The target is a nuclear transport factor 2 family protein from Cytophagales, and the binder is an antibody Fv.

Target sequence: MSTLEEIQLVEQRLREAMLGSNIEELDALLSDELLVTGPDGKLVGKADDLAAHRTGIVRIESMVPQETIIKILPETAVVFALMAMQGFIQDQAFAGLYRYTRVWSRQTGNWQIVAAHISPAT

Starting Fv: VH: EVQLVQSGAEVKKPGSSVKVSCKASGGSSYLTSVSWVRQAPGQGLEWMGGIVTYFGQANYAQKFQGRVTITADESTSTAYMELSSLRSEDTAVYYCARPGSDEPGVFIWGQGTLVTVSS VL: NFMLTQPHSVSESPGKTVTISCTRSSGSISSYFVYWYQQRPGSAPTTVIYRNNNRPSGVPDRFSGSIDSSSNSASLTISGLKTEDEADYYCQSSDLTLLVKVFGGGTKLTVL

Backbone model:
């Protein structure tokens, strides 16, 4: 399996885990050193991201990739994904197009996300 | 636990606008949303709209489309609801509500703001 | 849009059980969470059930929520009824496609 195919598989696992709020899968895919920059400009770590799913603060009902660009580097991949998303944040509905940048690292022997940024695309 | 304090009561003339504020104190600001709900005298609760502050996205009940604007200022932890083209039937108590920090599925409500529209 | 229909009033004696219904007019009741709020005169509402059947901390376990997909409705059940339970009760649900929340018309509970 090529590195590109490996990244495509972990990206699909991530989407399924987010849609199902699968804490075990999210814990496996997220580095303990993860930092995410939100569209509000704030940095959050893995614990806050997992807690948002575990407590139901975030519930994603639909995620449909529109564009995906994958850049393969040594032991690293950078993914740029344009996502059509619908769901709830604290039980308030949202819907829109969002750009994710995700950095995957294989430093632990498995692909894990070490950094991400999300912003509204429109 | 989060507490919500709203701006004071207002008396307005028909055709004018009102802007009600809702300031949060305490609690976490991560992944926050705020709803605005009104209650006319002797009537039930009516959802007007809300904002997902994380994305800056506001949604409105169809009845209020074009007359209501909901915004948030993260630097002051304050949400706003502005209702324009006021009519006498807009006389109501206006509440803000947002999920609590201790139990995020549980909504915390502001004290309410009475807006009276009279000629 | 959709509507949530509640009975206008219900009454029962202390110690008994009441059930307040909340029927959804279109779309499935099971597709979106139902919330229940208690409101006393002159006060802001408070949450008594969230996400169909969960009780906030401090809400007695005699309050329960349920969903019935066959009648497209939710129910709030209060057992061991107490005089302090006398209040207005509202259900609330949402629609992701319409990006809205809707409250039921409210039910006045009288404890005789």
């Amino acid at each position: 399996m090529s590195t590109l195919e490996e990244i495509q598989l972990v990206e699909q696992r991530l989407r399924e885990a987010m849609l199902g709020s699968n804490i075990e899968e999210l814990d496996a895919l997220l580095s303990d050193e993860l930092l995410v920059t939100g569209p509000d400009g704030k940095l959050v770590g893995k614990a806050d991201d997992l807690a948002a799913h575990r407590t139901g603060i975030v519930r994603i009902e639909s995620m449909v990739p529109q564009e995906t660009i994958i850049k393969i580097l040594p032991e690293t991949a950078v993914v740029f994904a344009l996502m059509a998303m619908q769901g709830f944040i604290q039980d308030q509905a949202f819907a829109g197009l969002y750009r994710y940048t995700r950095v995957w690292s294989r430093q632990t022997g498995n692909w894990q996300i070490v950094a991400a940024h999300i912003s509204p695309a429109t | 636990e989060v507490q919500l304090v709203q701006s004071g009561a207002e008396v307005k003339k028909p055709g004018s606008s009102v802007k009600v504020s809702c300031k949060a104190s305490g609690g976490s600001s991560y992944l926050t949303s705020v709803s605005w709900v009104r209650q006319a005298p002797g009537q039930g609760l009516e959802w007007m709209g809300g904002i997902v502050t994380y994305f800056g996205q506001a949604n409105y009940a169809q009845k209020f489309q074009g007359r209501v604007t909901i915004t948030a200022d993260e630097s002051t932890s304050t949400a706003y609801m502005e209702l324009s083209s006021l009519r006498s039937e807009d006389t109501a108590v206006y509440y803000c509500a947002r999920p609590g920090s201790d139990e995020p599925g549980v909504f915390i409500w502001g004290q309410g703001t009475l807006v009276t529209v009279s000629s | 849009n959709f509507m949530l229909t509640q009975p206008h009033s219900v009454s029962e004696s202390p110690g008994k059980t009441v059930t307040i219904s909340c029927t959804r007019s279109s779309g499935s009741i099971s597709s979106y969470f139902v919330y229940w709020y208690q409101q006393r005169p002159g006060s802001a509402p408070t949450t008594v059930i969230y996400r169909n059947n969960n009780r906030p901390s401090g809400v007695p376990d005699r309050f329960s929520g349920s969903i019935d997909s066959s009648s497209n409705s939710a129910s709030l059940t209060i057992s061991g009824l107490k005089t302090e339970d006398e209040a207005d009760y509202y259900c609330q649900s949402s629609d992701l496609t319409l990006l809205v929340k809707v409250f039921g018309g409210g039910t006045k509970l009288t404890v005789l």

The site centers on the strands and turn from Q86 to A95, flanked by G38–V44, T55–E61, Y98 and I118. Target residues have no prefix; antibody residues take H: (heavy) or L: (light) and are numbered sequentially along each chain.

All structures and binding effects here are computed, not measured. Each round mutates the parent sequence, the best design so far, and mutations carry forward only where stated.

## Round 1

H:L31H replaces a leucine lying against I57 and I89, and H:V52W a valine against I89 and Q92. Carrying both, the modelled complex appears less stable than the starting one. No reliable pose emerges, but a polar ring and a bulky indole may fit poorly around hydrophobic I89.

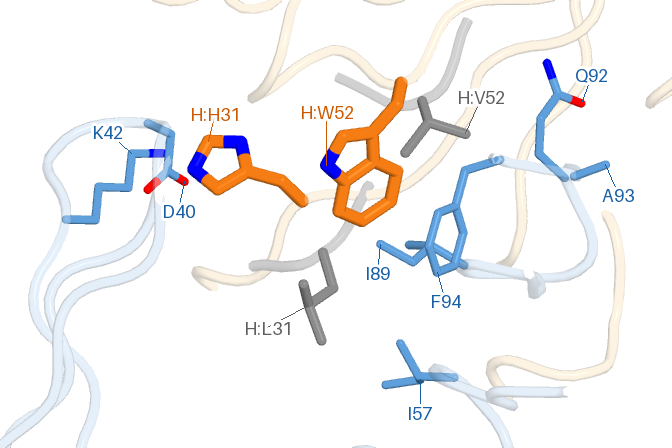
H:L31H and H:V52W are laid onto the parent pose near I57, I89 and Q92, with old side chains gray, new ones orange and target residues blue. The close-ups each come from a single predicted structure, whose polar contacts are dashed; the text goes by what most predictions agree on, which may be fewer bonds.

## Round 2

H:S33R replaces a serine that touches Q92 and hydrogen-bonds to the Q90 backbone, while L:F33W enlarges a ring resting on R59. I'd call the pair a loser for predicted binding. The binding geometry is uncertain; arginine may be too long for the space beside the turn.

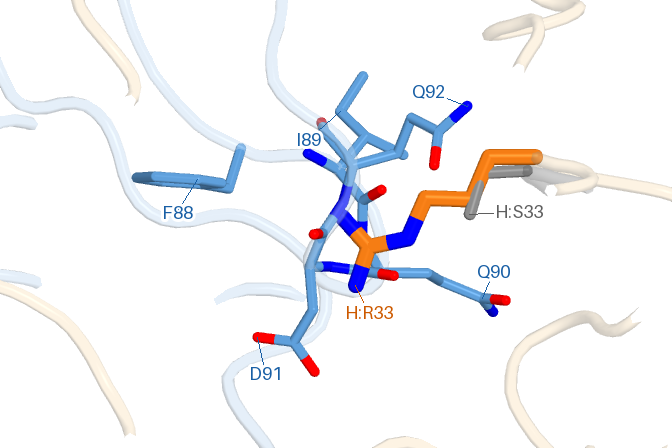
H:S33R is overlaid on the parent pose beside F88–Q92.

## Round 3

H:S35H and H:N59M replace hydrogen-bond partners of Q92 and the A93 backbone, respectively, and H:Y54M removes a ring covering G38–D40 and I89. Should these be made, recognition is expected to deteriorate. The variant cannot be placed confidently, though giving up polar and aromatic contacts together is a plausible cost.

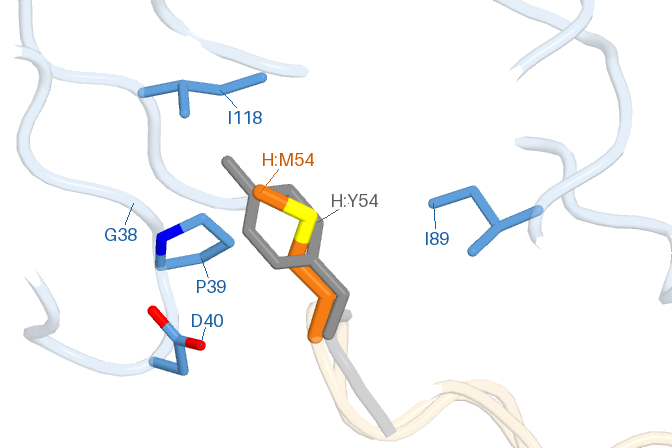
H:Y54M is laid onto the parent pose near G38–D40, I89 and I118.

## Round 4

H:I51F, H:R98K and L:K101F alter residues that only graze the Q90–Q92 turn. With them, the predicted complex looks less stable than the parent's. The pose is unresolved, and such faint original contacts do not explain the loss.

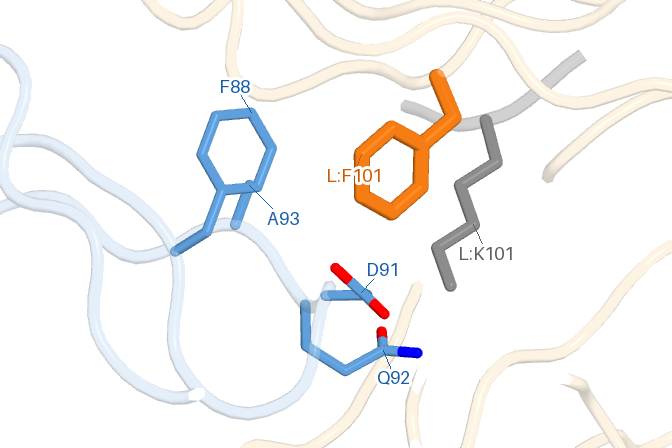
L:K101F is shown with F88 and D91–A93.

## Round 5

H:G56N changes a glycine with no lasting target contact, and L:K101A trims the lysine that brushes D91 and Q92. I'd call this a big winner for predicted binding, and both mutations enter the parent sequence.

Neither new residue holds a contact. Nearby, H:F55 reaches P120 and H:Q57 hydrogen-bonds to Y98, while H:Y54 leaves I89. The gain may come from CDR-H2 resettling or from removing an awkward lysine.

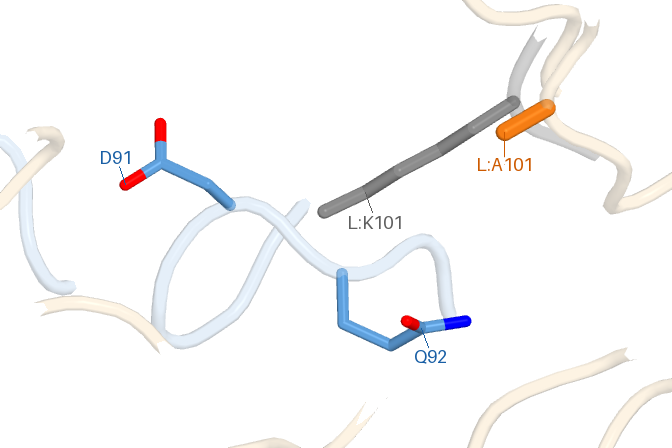
L:K101A is shown with D91 and Q92.

## Round 6

H:P99A replaces a proline against Q90, and L:A101R lengthens the alanine that sits clear of the target. With these made, recognition is predicted to improve, so both are kept.

H:A99 still meets Q90, and L:R101 hydrogen-bonds to Q92 and the backbone of Q90 and D91. H:S33 shifts its backbone bond from Q90 to I89, H:S35 releases Q92, and H:F107 leaves D91. Arginine's branched donor group plausibly suits the turn's carbonyls, though removing proline may matter too.

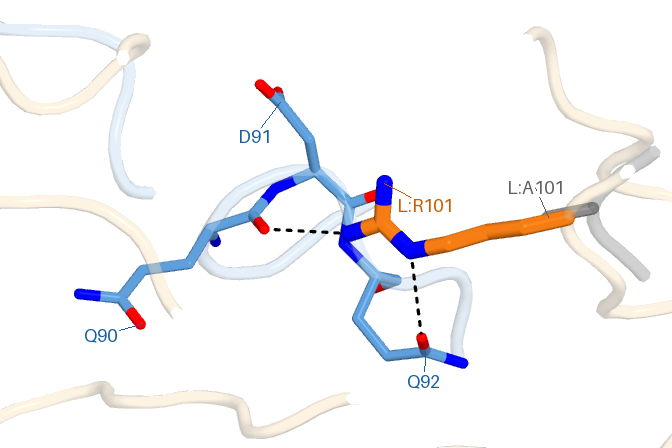
L:A101R is shown beside Q90–Q92.

## Round 7

H:S29L changes a serine that skims K42, and H:G100K a glycine without a steady partner. Carrying them, the modelled complex appears less stable than the parent's. Neither new side chain engages, and H:Y30 loses D48, although H:S33 regains its Q90 bond. Altered loop shapes may be responsible.

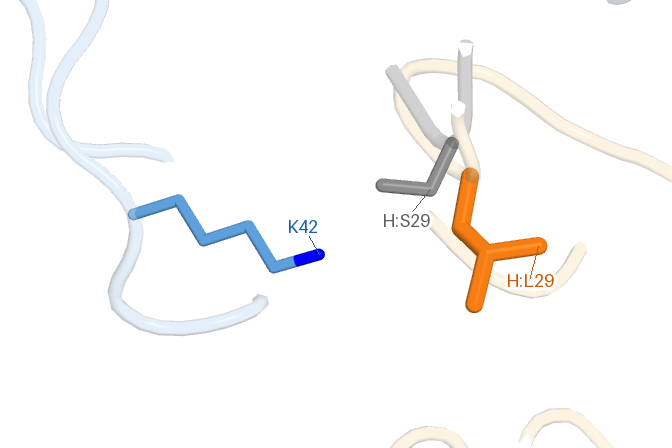
H:S29L is shown near K42.

## Round 8

H:Y30S removes a ring lying on V44 and D48, and H:V52I enlarges the valine against I89 and Q92. I'd call this combination a loser for computed binding. H:I52 adds F94 and the H:L31 backbone bonds to Q90, but H:S30 merely brushes D40 and K42. The lost aromatic packing probably outweighs these additions.

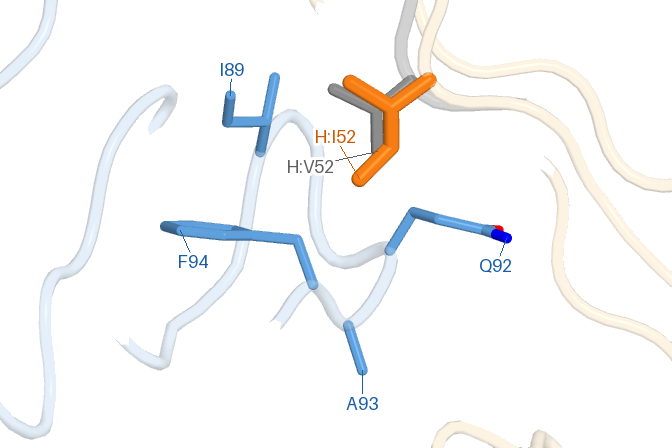
H:V52I is shown with I89 and Q92–F94.

## Round 9

H:N59E puts an acid in place of the amide bonded to the A93 backbone, and L:F33I removes the ring on R59. Should both be made, predicted recognition deteriorates sharply. There is no dependable pose. Glutamate cannot donate a side-chain hydrogen bond and isoleucine cannot stack on arginine, so either could contribute.

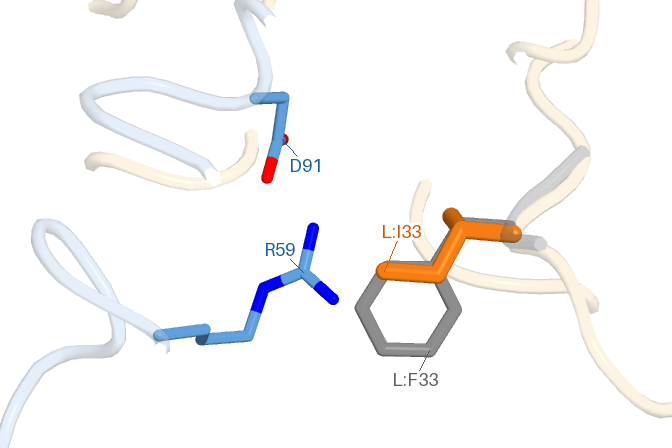
L:F33I is overlaid on the parent pose near R59 and D91.

## Round 10

L:F33Y adds a hydroxyl to the ring on R59, and L:R101A removes the arginine bonded to Q90–Q92. With this pair, the modelled complex appears about as stable as the parent's, and the parent sequence stands.

L:Y33 stays on R59. L:A101 disengages, but H:S35 recovers its Q92 bond and H:F107 returns to D91, suggesting that neighbors can compensate for the arginine.

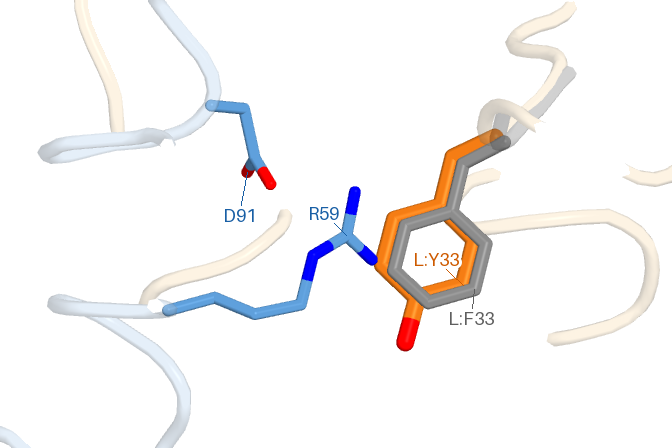
L:F33Y is shown with R59 and D91.

## Round 11

H:L31Y replaces the leucine on I57 and I89, and H:T32Y a threonine against Q90. I'd call these roughly neutral for predicted binding, and they are not adopted.

H:Y31 keeps the leucine's partners, adds A52 and V58, and bonds to Q90 through its backbone. H:Y30 gains K42 and H:S35 bonds to Q92, but H:Y32 hardly reaches Q90 and H:F55 loses P120. Gains and losses may cancel.

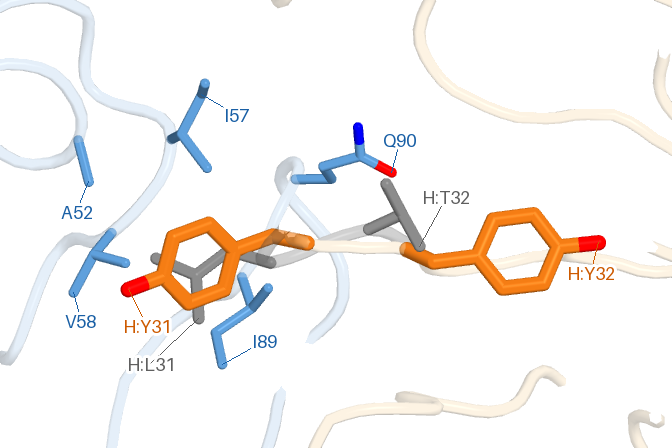
H:L31Y and H:T32Y are shown with A52, I57, V58, I89 and Q90.

## Round 12

H:N59W replaces the asparagine bonded to the A93 backbone, and L:S94R a serine just touching F88 and D91. If both are made, recognition is expected to deteriorate greatly. No trustworthy pose results; the much larger side chains may crowd the central strands.

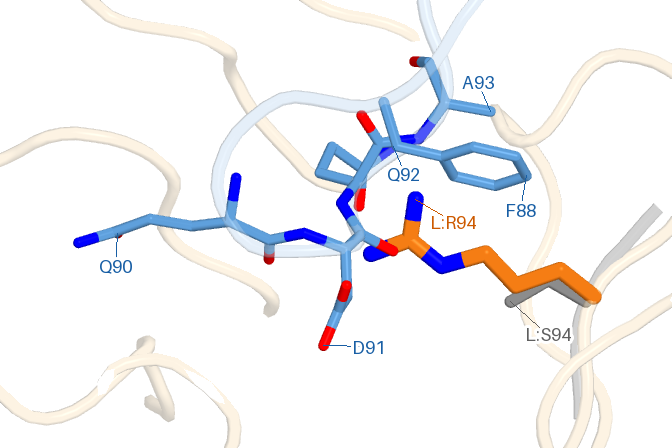
L:S94R is laid onto the parent pose near F88 and Q90–A93.

## Round 13

H:F55Y adds a hydroxyl to a ring nestled among P39, I89, F94, Y98, I118 and P120. L:L96T shortens a leucine spanning E61, Q86–F88 and A93. Carrying both, the computed complex appears far less stable than the parent's.

H:Y55 loses I118 and P120, and H:Y54 also leaves I118. L:T96 gives up Q86 but hydrogen-bonds to E61, while H:S35 bonds to Q92. These polar gains apparently cannot repay the disturbed hydrophobic packing.

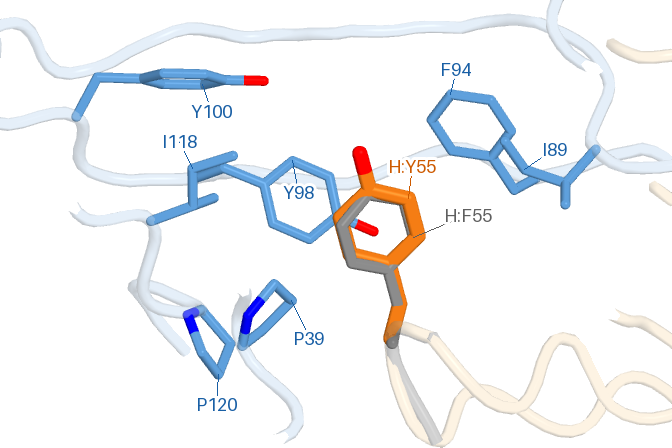
H:F55Y is shown with P39, I89, F94, Y98, I118 and P120.

## Round 14

H:G105P and L:S94R change small residues at the fringe of D91, and L:L96M replaces the leucine across E61, Q86–F88 and A93. I'd call the set a heavy loser for predicted binding.

H:P105 meets I57 as H:P104 loses it, and L:R94 lies against F88 and bonds to the D91 backbone. L:M96 loses E61 and G87, and L:L99 leaves F94. The new contacts may displace better packing in both CDR3 loops.

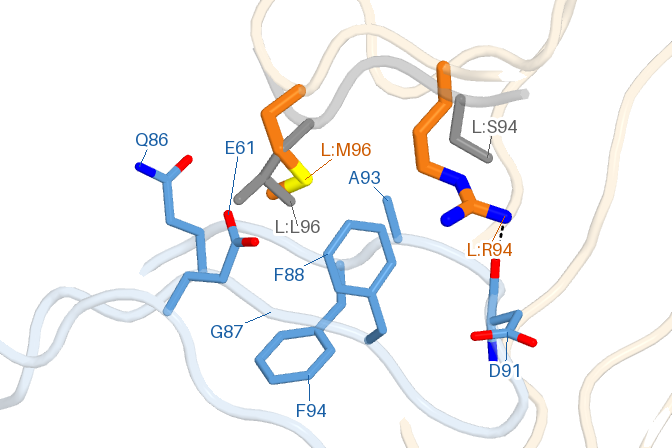
L:S94R and L:L96M are shown with E61, Q86–F88, D91 and A93.

## Round 15

L:R51K replaces an arginine that forms a salt bridge with D91 and bonds to the T55 and G56 backbone. L:L99I reshapes a leucine along A93–A95. Should these be made, modelled recognition falls steeply.

L:K51 scarcely reaches those partners, and L:I99 retains only A93. Preserving charge and hydrophobicity seems insufficient without the original reach and shape.

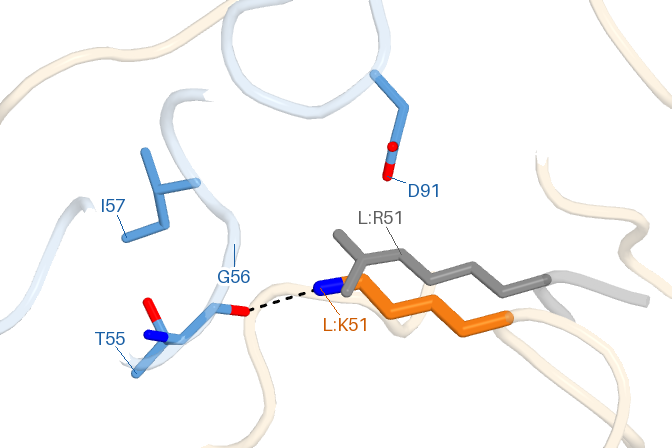
L:R51K is shown with T55–I57 and D91.

## Round 16

H:T32Y replaces the threonine on Q90, H:S101D a serine with no persistent contact, and L:L96I the leucine over E61, Q86–F88 and A93. Carrying these, the predicted complex appears more stable, and all join the parent sequence.

H:Y32 only skims I89 and Q90, H:D101 stays unengaged, and L:I96 keeps the leucine's partners except A93. H:F55 loses P120 and L:R51 its T55 bond. The contacts do not explain the improvement.

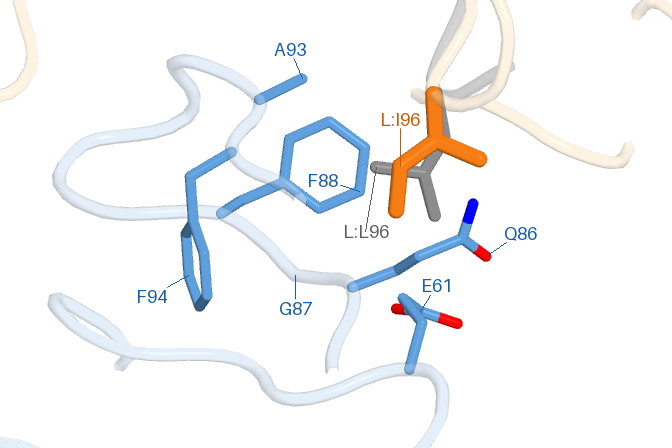
L:L96I is shown with E61, Q86–F88, A93 and F94.

## Round 17

H:Y30F alters the ring on V44 and D48, H:S35T a serine grazing Q92, and H:Y54P the tyrosine covering G38–D40, I89 and I118. I'd call this a major loser for computed binding.

H:F30 trades D48 for K42, H:T35 remains marginal, and H:P54 only brushes P39 and D40. H:L31 loses I57, and the Q90 backbone bonds to H:S33 instead of L:R101. Losing the broad face of H:Y54 is the likeliest cause, though it is not isolated.

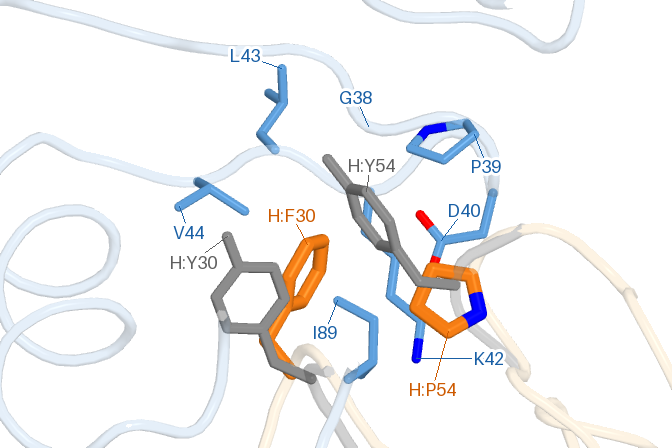
H:Y54P and H:Y30F are shown with G38–D40, K42–V44 and I89.

## The best design and what the target favors

The round 16 variant ranks highest, with predicted binding far better than the start's and a confidently modelled interface. It carries H:T32Y, H:G56N, H:P99A, H:S101D, L:L96I and L:K101R.

Final Fv: VH: EVQLVQSGAEVKKPGSSVKVSCKASGGSSYLYSVSWVRQAPGQGLEWMGGIVTYFNQANYAQKFQGRVTITADESTSTAYMELSSLRSEDTAVYYCARAGDDEPGVFIWGQGTLVTVSS VL: NFMLTQPHSVSESPGKTVTISCTRSSGSISSYFVYWYQQRPGSAPTTVIYRNNNRPSGVPDRFSGSIDSSSNSASLTISGLKTEDEADYYCQSSDITLLVRVFGGGTKLTVL

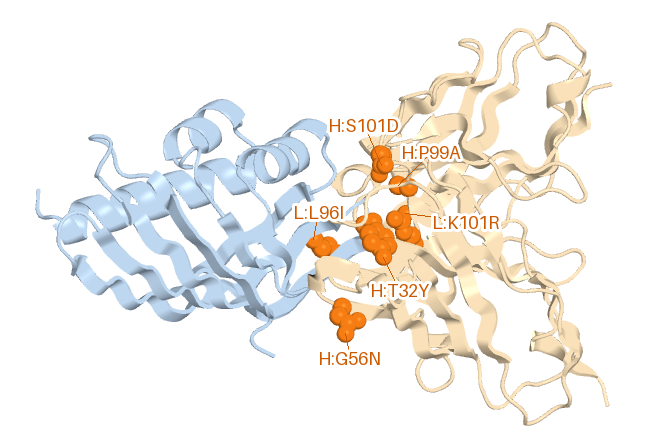
The final complex has the target pale blue, the binder pale orange and side chains differing from the start as orange spheres.

Since mutations always come in groups, preferences at single positions are inferences. The predictions favor aromatic packing from H:Y54 over G38–D40, H:F55 among I89, F94, Y98 and I118, and H:Y30 on V44. Around I89 they favor a compact valine at H:52 and leucine or tyrosine at H:31. On the light chain, they favor phenylalanine or tyrosine at L:33 against R59, isoleucine or leucine at L:96 over F88, and leucine at L:99 along A93–A95.

At the polar Q90–Q92 turn, the best models keep L:R51 and L:Y35 on D91 and a small serine at H:33. L:R101 adds hydrogen bonds, although alanine there also appears workable.

The predictions disfavor combinations that crowd H:33, H:52 or L:94, replace H:N59, swap L:R51 for lysine, add polarity at H:55 and L:96, or strip the rings from H:30 and H:54.